# Designing a minibinder for shikimate kinase

Target, shikimate kinase from Xanthomonadaceae: MAESIVVYGPMASGKSLNAEAICQAYGLKRVVELDERLQRKGEDWQLSQNDVVMLTNDQALAERTAQRMRVKTVAITEARLRVGAAWRALR

Starting design, a 68-residue minibinder: SEELRRRLLRILIRSGIFTPEQIQQNLDWFNMLPDEEEQEGALEQVIKELRRELKKKKAAKKKKKKKQ

A model of the two together, with the target as the first chain:
């Protein structure tokens, strides 16, 4: 069981494409897309302090979410470095 | 590439959905990409994702109007 993180980076920075690789690099299990406003209540915010990579384009939202959940933010540039060779570049 | 950076900036400004801070974050990321090929891929992806976001916004407005 590992502490969740909130990964932020701008549109098209590769967050979603590399979400699984980020999970592997940080020892996490699930991905939650914070920027997608799902209409199904009760499931949109099944956020956990553990085992989740949370993704957002919005750094301010990432910081607010991380503070609320008592977890850390990670810039996409840092996540890319952690993933290393497994990173899938946009081409 | 200066040309690709200018295209990205123009697209982000013209979309009308980003704050100046968000635009700057996009540019900073874009400038960190290691080569022009990856910059071209990123620009293409921005256009694709932006089109999806604008379609979502238009659909949400239509749904709200219909409910009224």

All structures and binding outcomes here are computed predictions, not measurements.

## 1. E38M + Q45L

Problem: How does E38M + Q45L affect affinity for the target?

Solution: Predicted affinity decreases. In the parent, here the starting design, E38 of helix 3 forms a salt bridge with target R80 and touches target A89, while Q45 rests against target A12 and L90. The variant cannot be placed reliably. Methionine lacks the charge to pair with arginine, a plausible cause, but either substitution could be responsible.

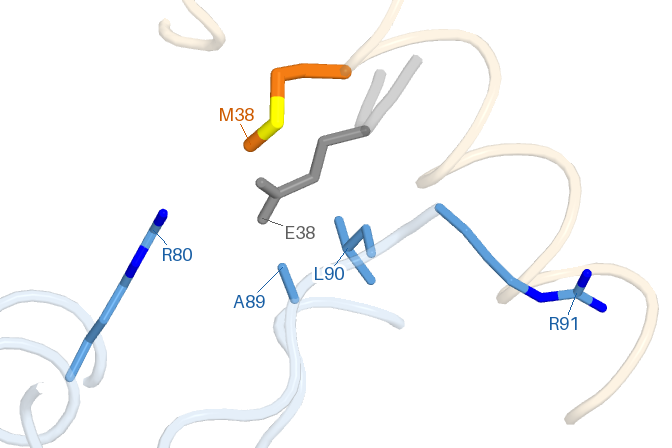
E38M near target R80, A89, L90 and R91, with the old side chain gray, the new one orange and target residues blue. The close-ups each come from a single predicted structure, whose polar contacts are dashed; the text goes by what most predictions agree on, which may be fewer bonds.

## 2. Q45V + E49M

Problem: Is Q45V + E49M a worse binder than the parent?

Solution: Yes, it is predicted to be worse, and its position is uncertain. Binder E49, in helix 3, lies against target M11 and hydrogen-bonds to the backbone of target A12. Methionine is a poor substitute in that bond, and valine shortens the reach of position 45. Their effects cannot be separated.

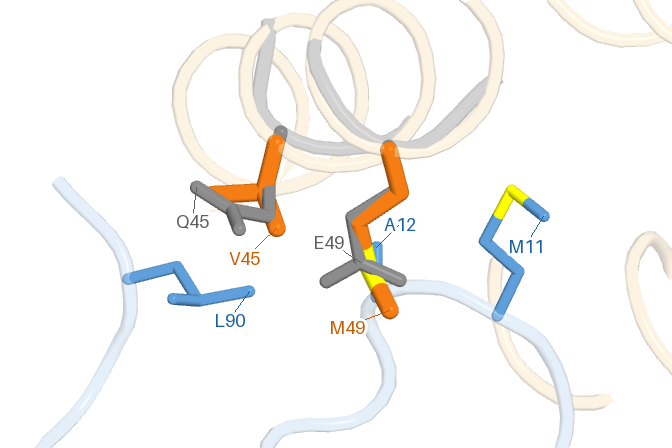
Q45V + E49M overlaid on the parent's pose, with target M11, A12 and L90.

## 3. E37Y

Problem: Would E37Y hurt binding?

Solution: Yes, predicted binding suffers. Binder E37, in helix 3, lies along target R91 and forms a salt bridge with it. With tyrosine, no dependable pose emerges. A ring can stack on arginine, but this site appears to prefer the negative charge.

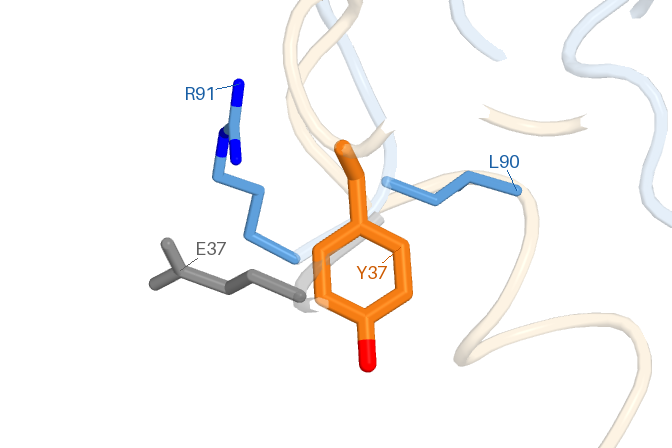
E37Y overlaid on the parent's pose, with target L90 and R91.

## 4. S15A + V46L

Problem: What does S15A + V46L do to affinity?

Solution: It raises predicted affinity greatly, and this variant becomes the parent. Binder position 15, in helix 1, has no lasting target contact with either residue. In helix 3, V46 touches target A12, whereas L46 meets target M11, as binder L50 now does. Nonpolar packing around that methionine may help, and alanine may stabilize helix 1, but neither substitution can be credited alone.

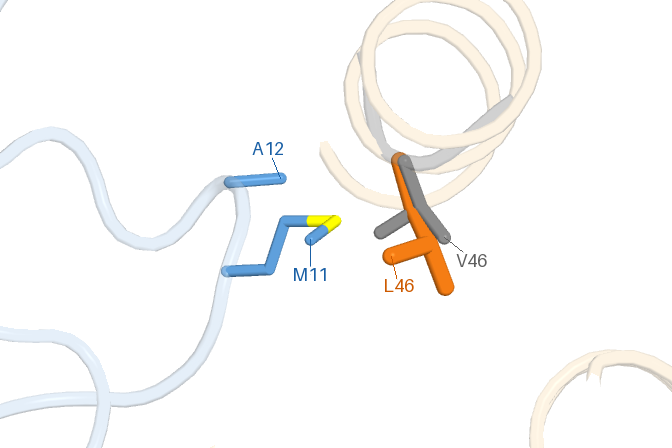
V46L beside target M11 and A12.

## 5. P34T

Problem: How does P34T affect affinity?

Solution: Predicted affinity decreases. Binder P34, in a loop, only grazes target R80, and threonine keeps no consistent contact, although binder W29 gains one with target T77. The contacts do not explain the decline; proline's rigidity may help position the nearby acidic residues.

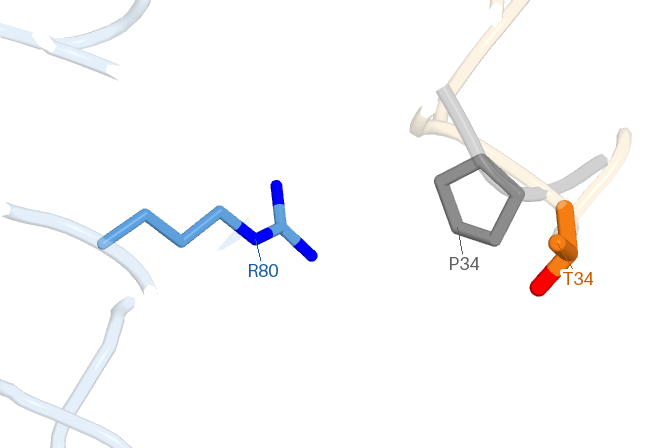
P34T near target R80.

## 6. E38D

Problem: Is E38D a worse binder than the parent?

Solution: Yes, it is predicted to be far worse, with no trustworthy pose. Aspartate keeps the charge but is one carbon shorter and less suited to a helix. Binder position 38 probably needs both charge and length to pair with target R80 while touching target A89.

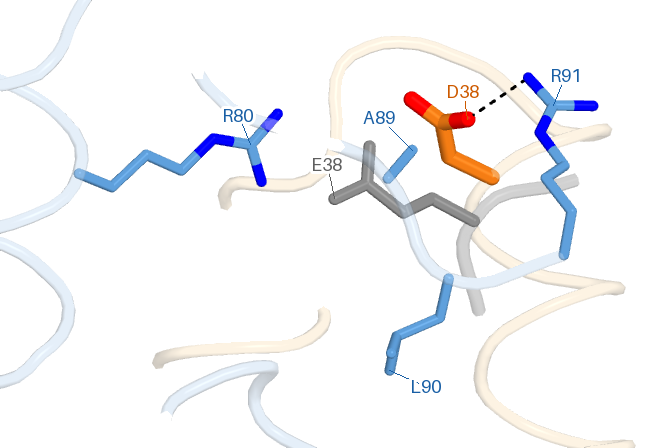
E38D near target R80, A89, L90 and R91.

## 7. N26T

Problem: Would N26T hurt binding?

Solution: No, it is predicted to help, and it is carried forward. Both residues at this helix 2 position sit against target P10, and binder W29 and L46 now also reach target A12. Threonine's methyl group may suit the proline ring and let the neighbors settle closer.

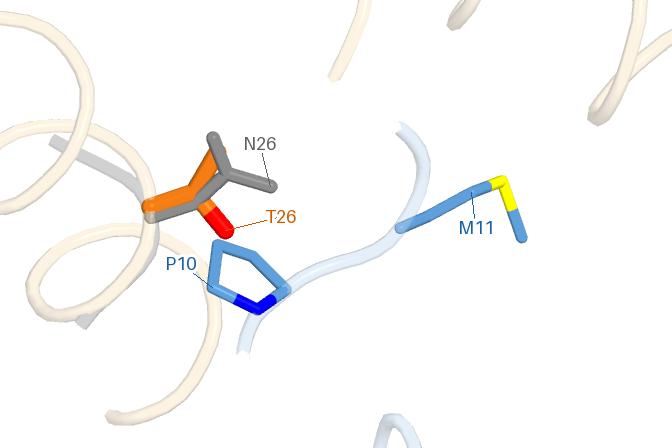
N26T beside target P10 and M11.

## 8. L46T

Problem: What does L46T do to affinity?

Solution: Nothing meaningful; predicted affinity holds steady, so leucine stays. Threonine keeps the contact with target M11 but gives up target A12, while binder F18 picks up M11. Since a valine-sized residue does about as well as leucine, size alone is unlikely to explain the gain in variant 4.

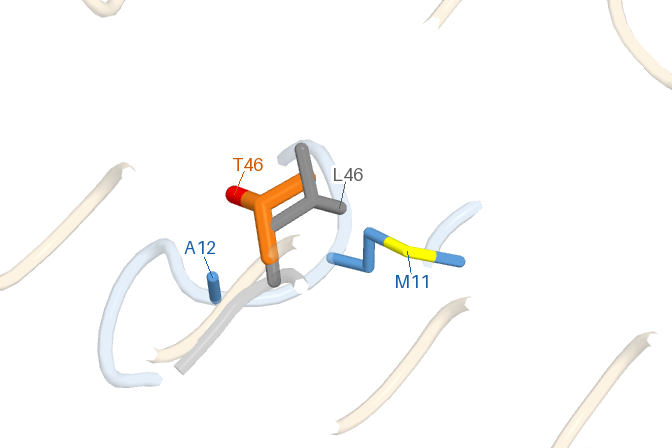
L46T beside target M11 and A12.

## 9. Q25H + D35W

Problem: How does Q25H + D35W affect affinity?

Solution: Predicted affinity falls sharply, and the binder's placement becomes unreliable. In the parent, Q25 of helix 2 hydrogen-bonds to target Q59, and loop residue D35 forms a salt bridge with target R91. Exchanging that small acid for a bulky, neutral ring is a likely problem, but histidine may contribute.

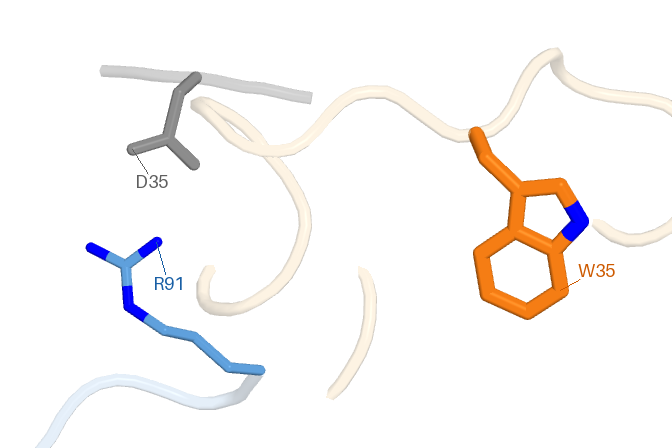
D35W overlaid on the parent's pose, with target R91.

## 10. T26Q + Q45E

Problem: Is T26Q + Q45E a worse binder than the parent?

Solution: Yes, it is predicted to be worse. Binder Q26 still touches target P10 and adds a hydrogen bond to the backbone of target M11, which binder F18 now contacts. Binder E45 keeps target A12 and L90. However, binder W29 and L46 lose A12, and E49 loses its hydrogen bond there. The longer residue at 26 or the new charge beside nonpolar groups may disturb the fit.

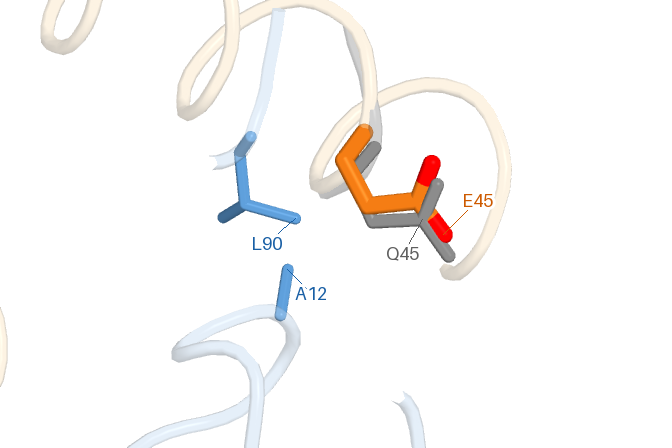
Q45E beside target A12 and L90.

## 11. A42M

Problem: Would A42M hurt binding?

Solution: No, it is predicted to help, giving a new parent. Binder A42, in helix 3, only brushes target A12 and L90, whereas methionine packs against A12. Binder W29 trades A12 for target I76 and T77, and F18 gains target M11. The longer nonpolar side chain probably fills space that alanine leaves open.

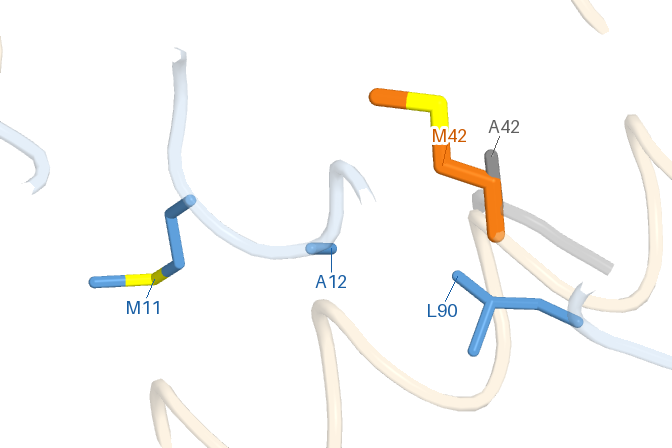
A42M beside target M11, A12 and L90.

## 12. E53N

Problem: What does E53N do to affinity?

Solution: Predicted affinity is essentially unchanged, and the parent stays. Either residue at this helix 3 position only skims target M11, so its charge seems to matter little.

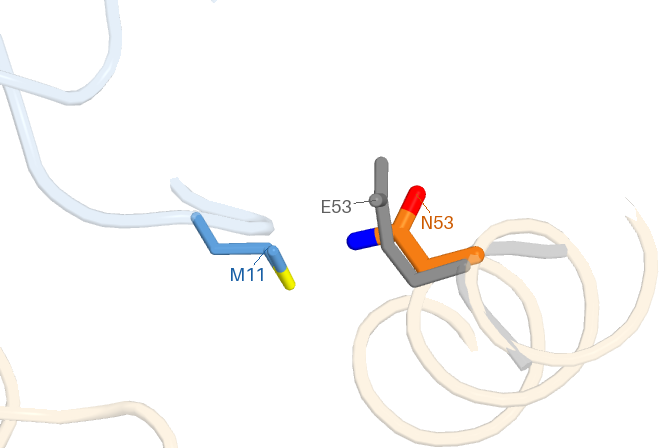
E53N near target M11.

## 13. E49P

Problem: How does E49P affect affinity?

Solution: Predicted affinity drops steeply. Binder E49 rests on target M11, which proline hardly reaches. Binder L50 also loses M11, and binder K56 loses its salt bridge with target E36. Proline cannot donate a backbone hydrogen bond, so it probably distorts helix 3 and displaces the residues that follow.

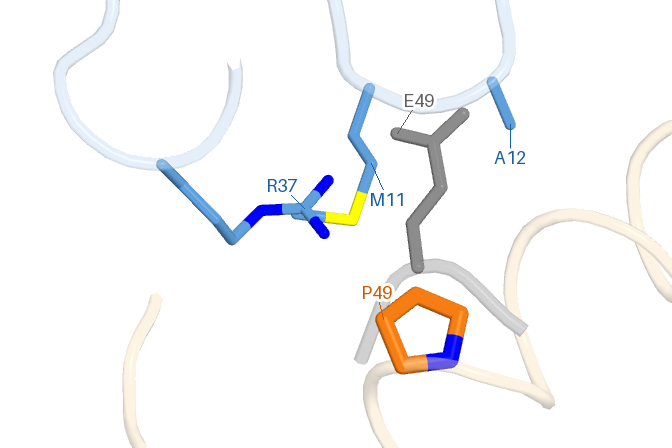
E49P near target M11, A12 and R37.

## 14. L46M

Problem: Is L46M a worse binder than the parent?

Solution: No, they are predicted to be comparable, and leucine is kept. Methionine, similarly nonpolar, preserves the contacts with target M11 and A12. Binder D35 loses its salt bridge with target R91 at no clear cost, so that pairing may not be essential.

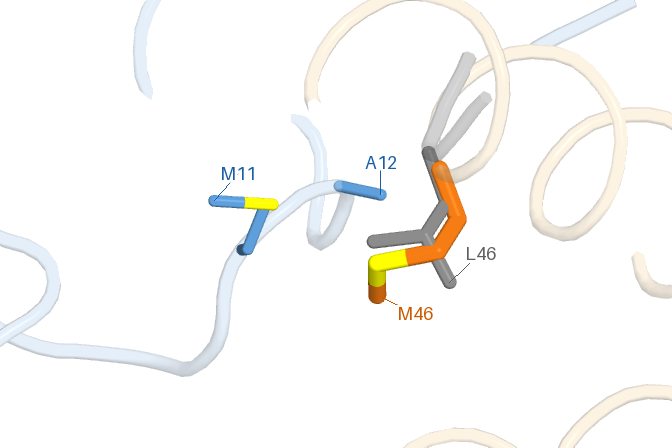
L46M beside target M11 and A12.

## 15. M42P + E49R

Problem: Would M42P + E49R hurt binding?

Solution: Yes, predicted binding suffers badly, and no convincing pose is found. In the parent, M42 covers target A12 and E49 touches target M11. Proline may again disrupt helix 3, while arginine reverses the charge at 49. The blame cannot be apportioned.

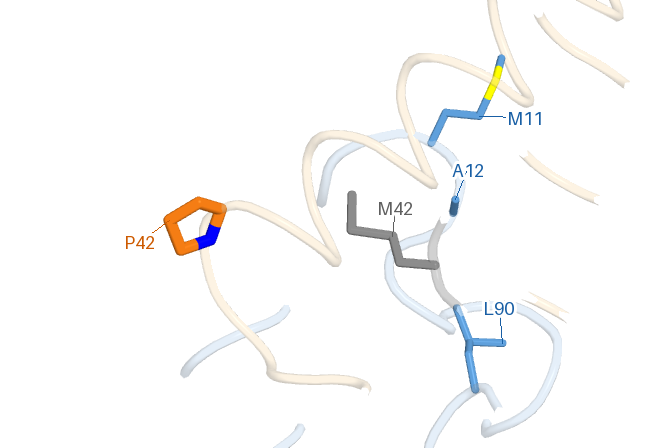
M42P overlaid on the parent's pose, with target M11, A12 and L90.

## 16. Q25A

Problem: What does Q25A do to affinity?

Solution: Predicted affinity holds steady, and glutamine remains. Alanine gives up the hydrogen bond to target Q59 and only grazes target P10. That bond appears dispensable, which makes its loss an unlikely explanation for variant 9.

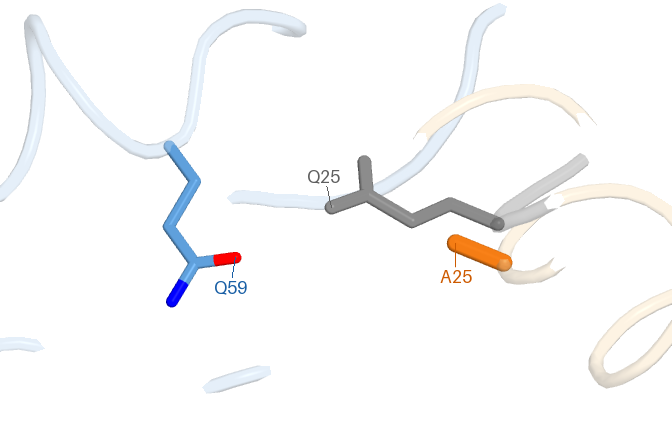
Q25A near target Q59.

## The resulting design

The best design is variant 11, carrying S15A + N26T + A42M + V46L. It has a confidently modelled interface and is predicted to bind far better than the starting design.

Final sequence: SEELRRRLLRILIRAGIFTPEQIQQTLDWFNMLPDEEEQEGMLEQLIKELRRELKKKKAAKKKKKKKQ

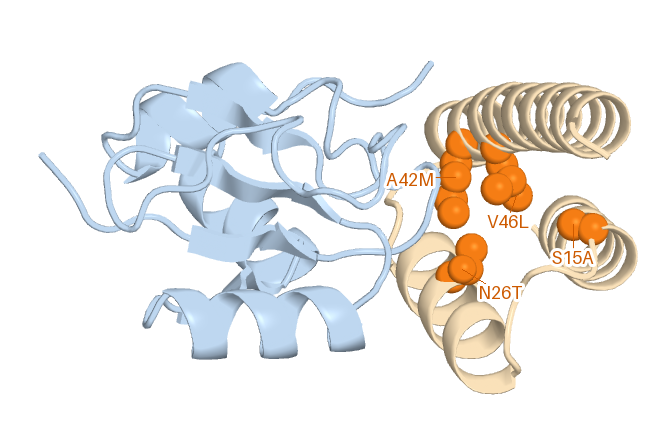
The final complex, with the target pale blue, the binder pale orange and side chains that differ from the start as orange spheres.

## What this target wants

The predictions favor nonpolar packing around the target loop P10, M11 and A12. Threonine at binder position 26 suits P10, methionine at 42 covers A12, and binder F18, L46, E49 and L50 gather around M11. Position 46 accepts leucine, methionine or threonine. Binder W29, never substituted, spans target P10, S13, I76, T77, R80 and W87, with binder M32 also on T77.

They also favor acids facing the target's arginines: glutamate at binder 38 for R80 and at 37 for R91, which binder D35 also reaches. Binder R52 and K56 pair with target E36. Binder Q45 and E49 are best retained, although Q45 is only ever changed alongside another residue, and E49 alone only to proline. Alanine at 25 and asparagine at 53 make little difference.

The predictions argue against shortening binder E38, replacing the acids that face arginine with bulky neutral residues, exchanging loop residue P34 for threonine, and putting proline within helix 3.